Target, peptidyl-prolyl cis-trans isomerase (residues unprefixed): MTAEVKIDDIVVGDGKAAARGALVTAHYRGWLEDGTEFDSSHKRGEPFRCVLSNNKVIQGWILGLHGMQVGGTRKLWVPAALAYGERQVGLIPPHSNLIFEIELLEVLTRD

Starting antibody Fv (heavy chain H:, light chain L:, each numbered sequentially): VH: EVQLQQSGAELVKAGASVKLSCPASGLNSMIPESHWVKQRPEQGLEWIGRISLVDGETKFDPKFQGKATITADTSSNTAYLQLSSLTSEDTAVYYCARGYGLAMHYWGQGTTLTVSS VL: DIQMTQSSSSFSVSLGDRVTITCKATEDIKFFLAWYQQKPGSAPRLLISGVTYLQTGVPSRFSGSGSGKDYTLSITSLQTEDVATYYCQQDYSDVVTFGGGTKLEIK

In silico complex, binder last:
């Protein structure tokens, strides 16, 4: 049995597709399964930028954003094994499955 | 509001070790990197290293290998820099910074370290 | 390691000037380039990430450009609060490096 990200494309974009190693720019919201919002780029007032690589972002984002096109909005269910596992991180308890809603704004590739 | 409130100034003797702390507030789990940067008086910025808060992996500038140790406590949102075998060359301001991907977005006020003989 | 070179250590400038600060990498760093402003006695402040992405709260008179090994920070109408030292930084490799800095001074 392998942990998998569950993906629901709310809006399918038509721009450049994200892949491992890309720099992505996104807006997102994150919740615990009980509905507690632990994070929002909207509340910080600026988009989030990250590289889709190990140690730069949780594995659930690398897997969940792969192939997602700019202009899209995607909902992810991320099991704890692909997020923070047994660690407590801020408001996120140990063993938390996470829910994200992600709007992809830009993709830049190293190639 | 994001704040990195670095520990206070340190005066330490040559040969000793020191551990500097950088508790952060107002940050969330999606800011994966904690960096340490050295600046000697009237000099430029020197990157020491970083720790990923995603998986705990560290990277260092080779000149700080064996000199610096970087750790973090994700439950308290605090990063640490330990410097060993201090010399006068270690006298500097040490900044912690938190960032994601390409840049260091949030900076502490700096901790002045003075190494005396 | 990738070295970052800022060819001028200082500029004498006048208010309202267009100022251009350059930064050269020893290797192609793609889009992994940031610019910082630092005033005496203060921590650095991020101005631009990803070559061109202006940080929230940074005035629109700041802009970045470049590719490959050659990068530029521009200030289109210099203000008194822009008097500072500016650093470029790469994060393409596992080892982050800064340029040596460029100090702006008012005549």

All structures and outcomes here are model predictions, not measurements.

The first candidate has methionine in place of H:Leu102 and glycine in place of L:Thr56. Predicted binding is essentially unchanged. The methionine, in CDR-H3, trades Leu23 for another hydrophobic partner, Val51, while glycine gives up a hydrogen bond to Glu46. The starting Fv remains the parent sequence.

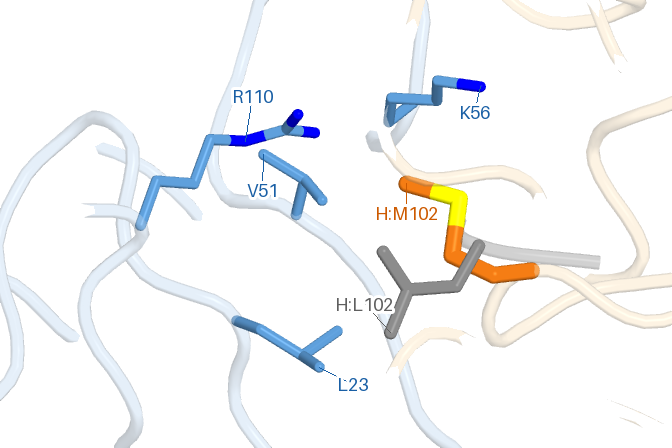
Methionine (orange) in place of H:Leu102 (gray), with target Leu23 and Val51 (blue). Dashes in these pictures mark polar contacts in a single prediction; the text counts only contacts that most of the models share.

With arginine in place of H:Tyr100 and histidine in place of H:Leu102, the predicted effect is strongly negative. The parent's tyrosine hydrogen-bonds to Glu46 and lies against Phe48 and Arg49. Arginine might repel Arg49, but the modelled complex is too uncertain to tell.

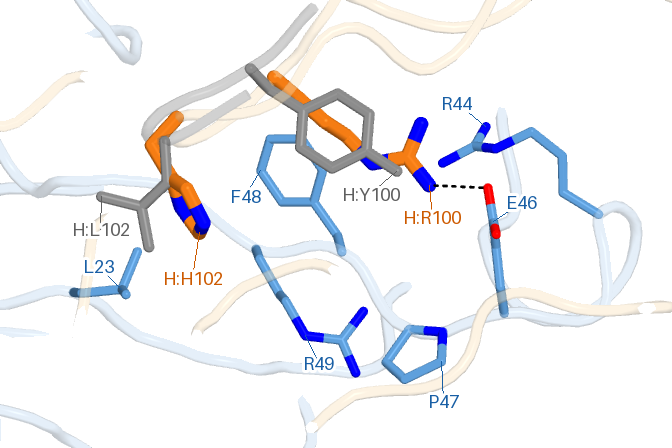
Arginine and histidine in place of H:Tyr100 and H:Leu102, with Leu23, Glu46 and Arg49.

Tyrosine in place of H:Glu33 and tryptophan in place of L:Phe32 give a candidate predicted to bind far worse. The glutamate's salt bridge to Lys56 is removed, and a larger ring may crowd Val51 and Arg110. No reliable structure emerges to test either explanation.

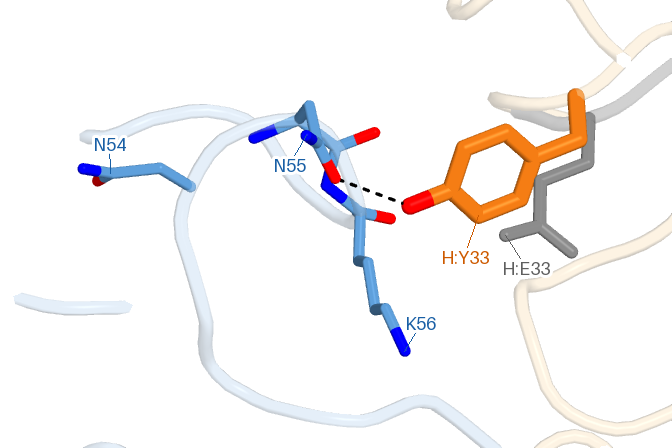
Tyrosine in place of H:Glu33, with Asn55 and Lys56.

For isoleucine in place of H:Val54 and asparagine in place of H:Tyr100, the predicted effect is positive. Isoleucine keeps valine's contacts with Asn55, Val57, Ile58 and Arg87, perhaps filling the space more fully. Asparagine exchanges the tyrosine's contacts for a hydrogen bond to the Arg49 backbone. Either could be responsible, and both enter the parent sequence.

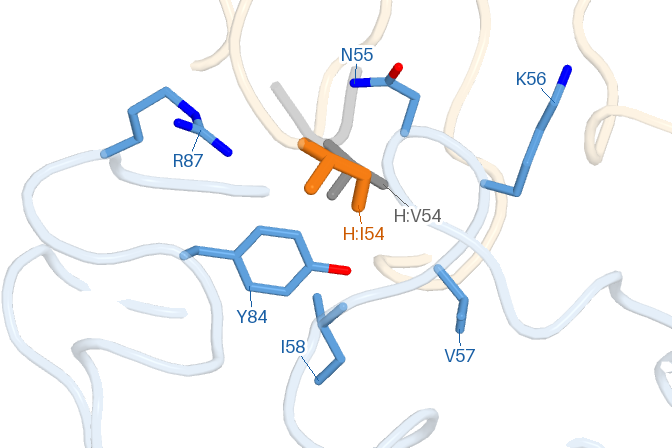
Isoleucine in place of H:Val54, with Asn55, Val57 and Ile58.

A candidate with asparagine in place of H:Glu33 and leucine in place of L:Phe31 is predicted to bind much worse. It lacks both the charge that pairs with Lys56 and the ring that covers Leu23, Leu108 and Arg110. Its own position on the target is unresolved.

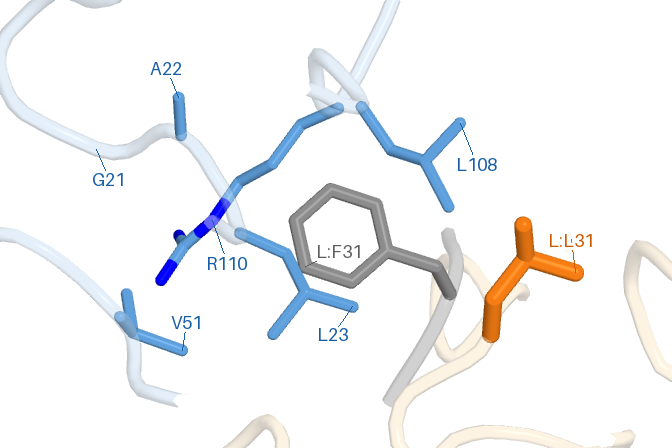
Leucine in place of L:Phe31, with Leu23, Leu108 and Arg110.

Next come histidine in place of H:Asp55, asparagine in place of H:Tyr106 and lysine in place of L:Tyr53. The predicted effect is negative. Histidine touches Asn55 without aspartate's hydrogen bond, and asparagine drops a marginal Glu46 contact. Lysine forms a salt bridge with Glu106 but loses the ring's packing against that residue and Leu23, which charge may not make up for.

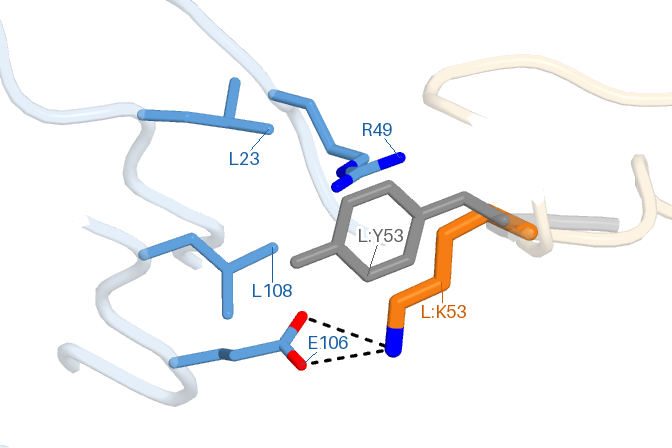
Lysine in place of L:Tyr53, with Leu23, Arg49 and Glu106.

With alanine in place of H:Ser52 and phenylalanine in place of both H:Leu53 and H:Gly101, the Fv is predicted to bind far worse. Alanine cannot keep serine's hydrogen bond to the Asn55 backbone, and a ring may not fit where glycine grazes Lys56. Without a dependable structure, the cause stays open.

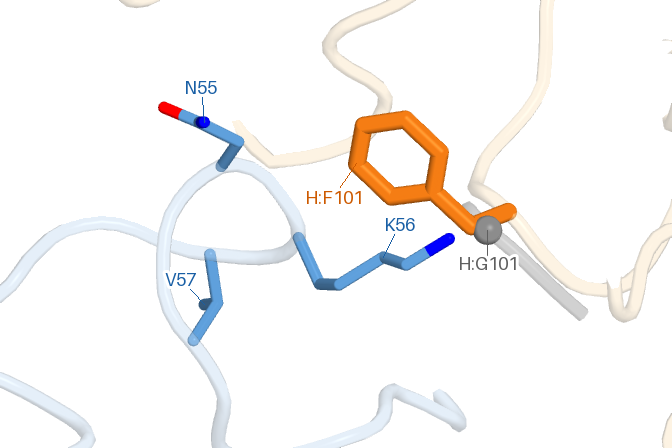
Phenylalanine in place of H:Gly101, with Asn55, Lys56 and Val57.

Methionine in place of H:Leu102, now with serine in place of L:Thr56, has a negative predicted effect. Methionine keeps Leu23 and adds Arg49, while serine bonds to Glu46 through its backbone. Losses elsewhere may matter more, including the hydrogen bond from H:Ser29 to Asp39 and the contact of L:Phe31 with Arg110.

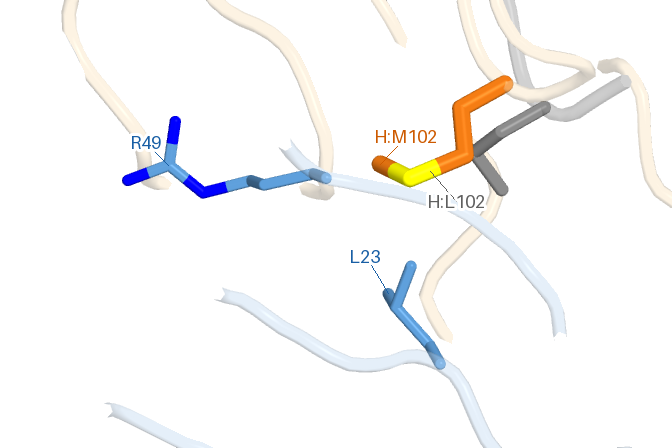
Methionine in place of H:Leu102, with Leu23 and Arg49.

Tyrosine in place of both H:Arg50 and L:Lys30 yields a candidate predicted to bind far better. Each old side chain holds a positive charge near another, Lys56 and Arg110 respectively. H:Tyr50 only brushes Lys56 and L:Tyr30 rests against Arg110, so relief of repulsion is a plausible reason, though neither change is tested alone. This becomes the parent sequence.

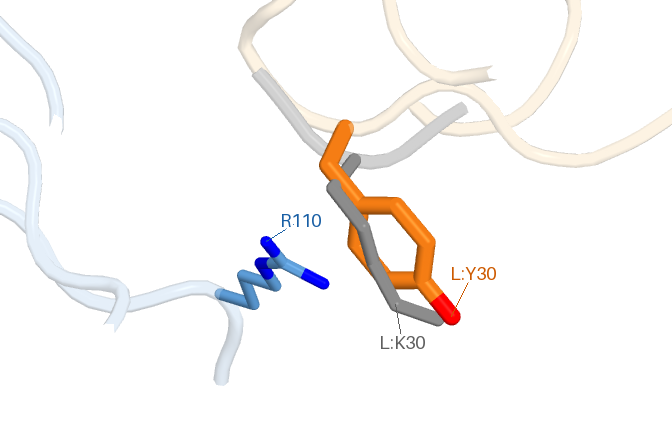
Tyrosine in place of L:Lys30, with Arg110.

The next candidate carries threonine in place of H:Leu53, leucine in place of H:Gly56 and lysine in place of L:Thr52, and is predicted to bind better. In CDR-H2, the backbones of H:Thr53 and H:Ile54 now hydrogen-bond to Arg87, replacing a bond from H:Asp55, and leucine adds packing there that glycine cannot supply. Framework H:Thr74 gains contacts with Val89 and Gly90, while the lysine hardly reaches Glu106. All three changes are carried forward.

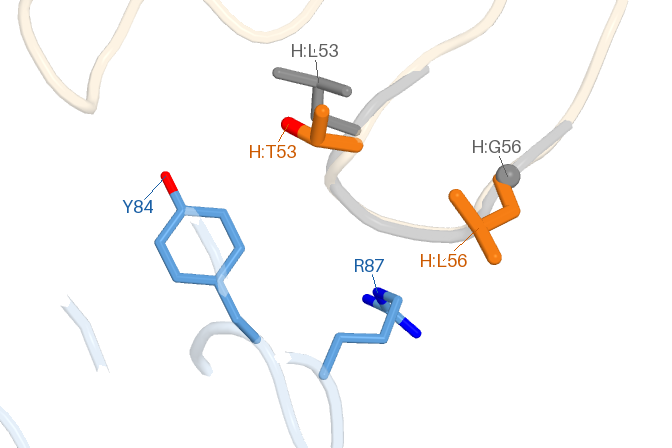
Threonine and leucine in place of H:Leu53 and H:Gly56, with Tyr84 and Arg87.

Aspartate in place of H:Glu57 and glutamate in place of L:Tyr30 have a roughly neutral predicted effect. Glutamate adds a salt bridge to Arg110, while the shorter aspartate loses a hydrogen bond to Asn55. The two may cancel, and the parent sequence stays.

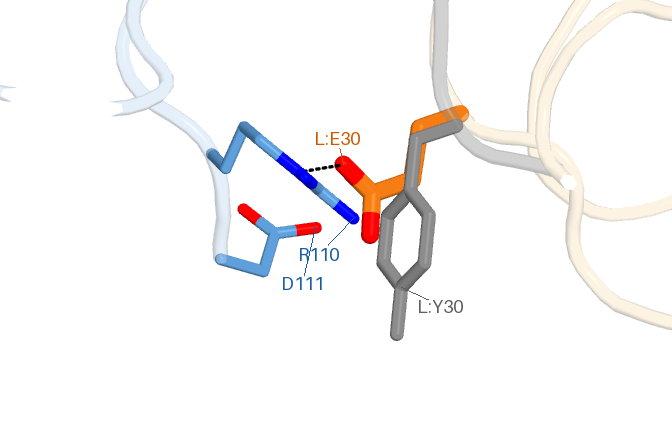
Glutamate in place of L:Tyr30, with Arg110 and Asp111.

With tyrosine in place of H:Glu33 and glutamate in place of both H:Gly101 and L:Phe31, the predicted effect is strongly negative. H:Tyr33 and H:Glu101 gain hydrogen bonds to the backbones of Asn55 and Val51. However, L:Glu31 merely skims Leu108, where phenylalanine spans Leu23, Leu108, Thr109 and Arg110. Losing that cover may outweigh the new bonds.

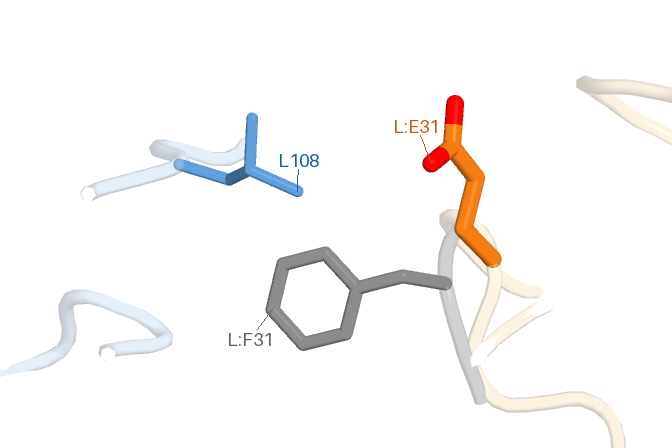
Glutamate in place of L:Phe31, with Leu108, the old binder overlaid on the new pose.

Tyrosine in place of H:Ile31 and arginine in place of H:Leu102 make a candidate predicted to bind much worse. Tyrosine meets Phe48 more fully and arginine retains Leu23, but H:Asn28 loses Arg44 and H:Ser29 loses Phe38 and Asp39. A disturbed CDR-H1, or a charge beside hydrophobic Leu23, could be the cause.

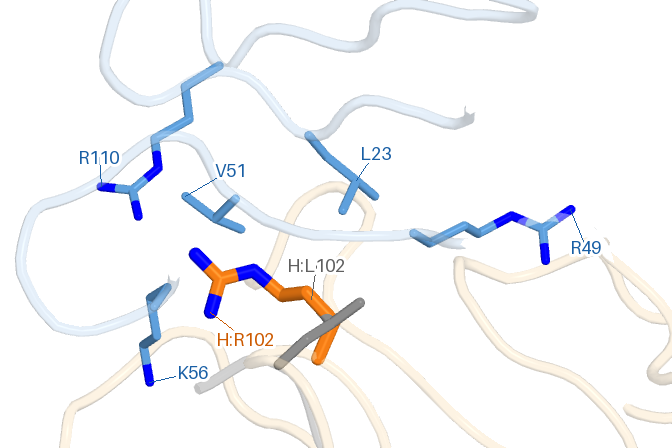
Arginine in place of H:Leu102, with Leu23, Arg49 and Lys56.

For tryptophan in place of H:Met30 and isoleucine in place of L:Phe31, the predicted effect is sharply negative. Flexible methionine nestles among Tyr28, Phe48, Trp61 and Phe100. Tryptophan reaches only Phe48 and Ile58, suggesting it is too bulky for this aromatic pocket. Isoleucine, meanwhile, lets go of Thr109 and Arg110.

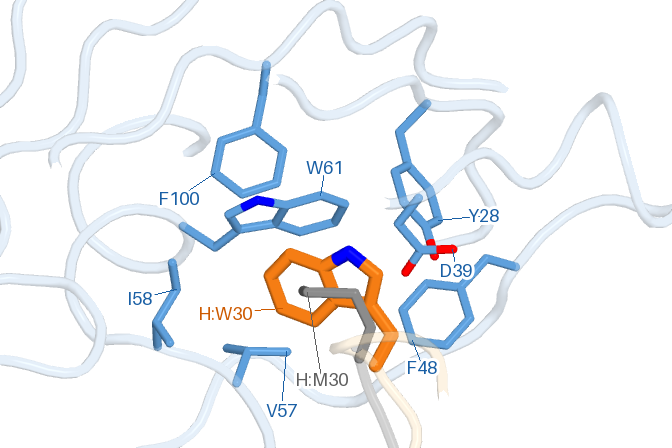
Tryptophan in place of H:Met30, with Tyr28, Phe48, Trp61 and Phe100.

A candidate with asparagine in place of both H:Asp55 and L:Tyr53, plus valine in place of H:Leu102, is predicted to bind worse. H:Asn55 gains a hydrogen bond to the target's Asn55, and valine shifts from Leu23 to Cys50. L:Asn53 keeps Arg49 but loses Glu106, perhaps for lack of reach.

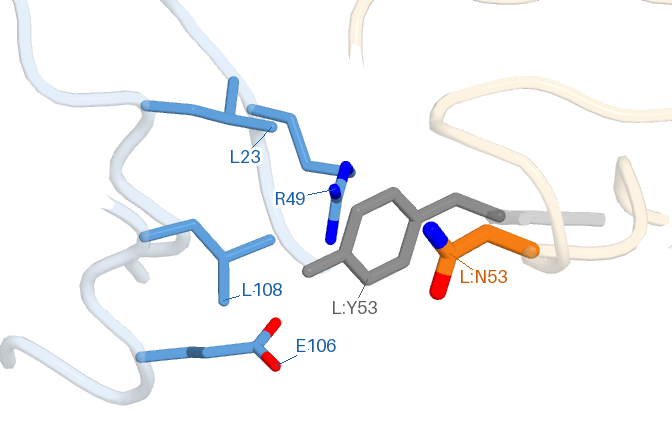
Asparagine in place of L:Tyr53, with Arg49 and Glu106.

Pairing tyrosine in place of H:Asn28 with asparagine in place of L:Tyr53 has a negative predicted effect. H:Tyr28 keeps Arg44 and adds Asp39, but L:Asn53 again forfeits the packing and hydrogen bond at Glu106. That recurring loss suggests the light-chain tyrosine matters.

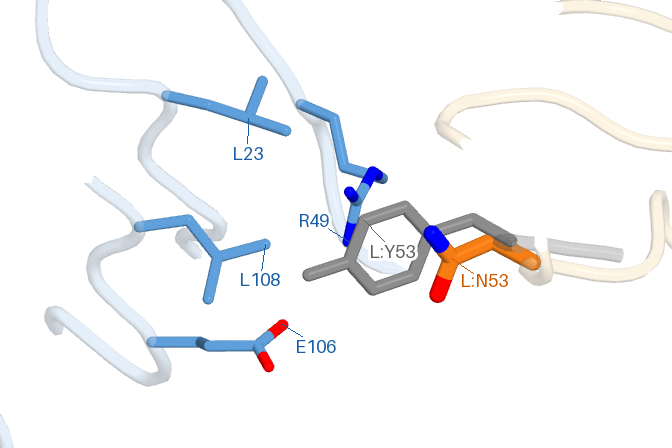
Asparagine in place of L:Tyr53, with Leu23, Arg49, Glu106 and Leu108.

With isoleucine in place of H:Asn100 and aspartate in place of H:Gly101, the Fv is predicted to bind worse. Isoleucine lies against Phe48, Arg49 and Cys50, and aspartate forms a salt bridge with Lys56. Hydrogen bonds from H:Asn100 to the Arg49 backbone and from H:Glu57 to Asn55 disappear, but given the gains, the contacts do not clearly explain the result.

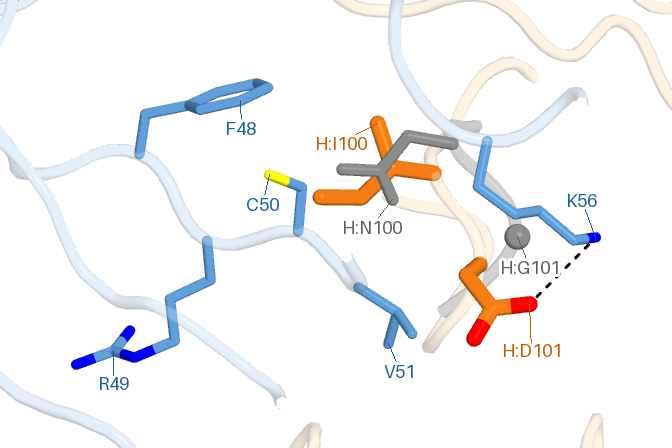
Isoleucine and aspartate in place of H:Asn100 and H:Gly101, with Phe48, Arg49 and Lys56.

The best candidate overall carries H:Tyr50, H:Thr53, H:Ile54, H:Leu56, H:Asn100, L:Tyr30 and L:Lys52. Its interface is confidently modelled, and it is predicted to bind far better than the start: VH: EVQLQQSGAELVKAGASVKLSCPASGLNSMIPESHWVKQRPEQGLEWIGYISTIDLETKFDPKFQGKATITADTSSNTAYLQLSSLTSEDTAVYYCARGNGLAMHYWGQGTTLTVSS VL: DIQMTQSSSSFSVSLGDRVTITCKATEDIYFFLAWYQQKPGSAPRLLISGVKYLQTGVPSRFSGSGSGKDYTLSITSLQTEDVATYYCQQDYSDVVTFGGGTKLEIK

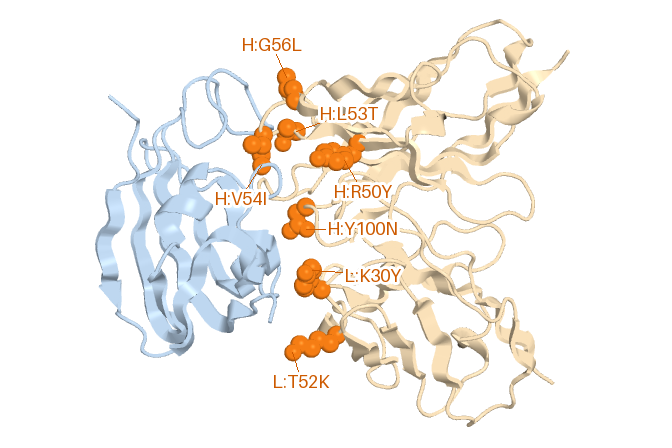
The final complex, with the target pale blue, the binder pale orange and side chains that differ from the start as orange spheres.

Because the changes come in groups, preferences at single positions are inferences. The predictions favor methionine at H:30 in the aromatic pocket, a branched hydrophobic residue at H:54 against Val57 and Ile58, and leucine at H:102 against Leu23. Around Arg87 they favor backbone hydrogen bonds from H:Thr53 and H:Ile54 with packing from H:Leu56, and at H:100 a small polar side chain that bonds to the Arg49 backbone. On the light chain they favor aromatic rings: L:Phe31 over Leu23 and Leu108, L:Phe32 against Val51 and Arg110, and L:Tyr53 reaching Glu106.

Near Lys56 and Arg110, the predictions favor keeping H:Glu33 and avoiding positive charge, with tyrosine at H:50 and tyrosine or possibly glutamate at L:30. They disfavor candidates that put tryptophan at H:30, basic residues at H:102 or a side chain on H:Gly101, and those that trade the rings at L:31 or L:53 for smaller or charged groups, even when new contacts appear.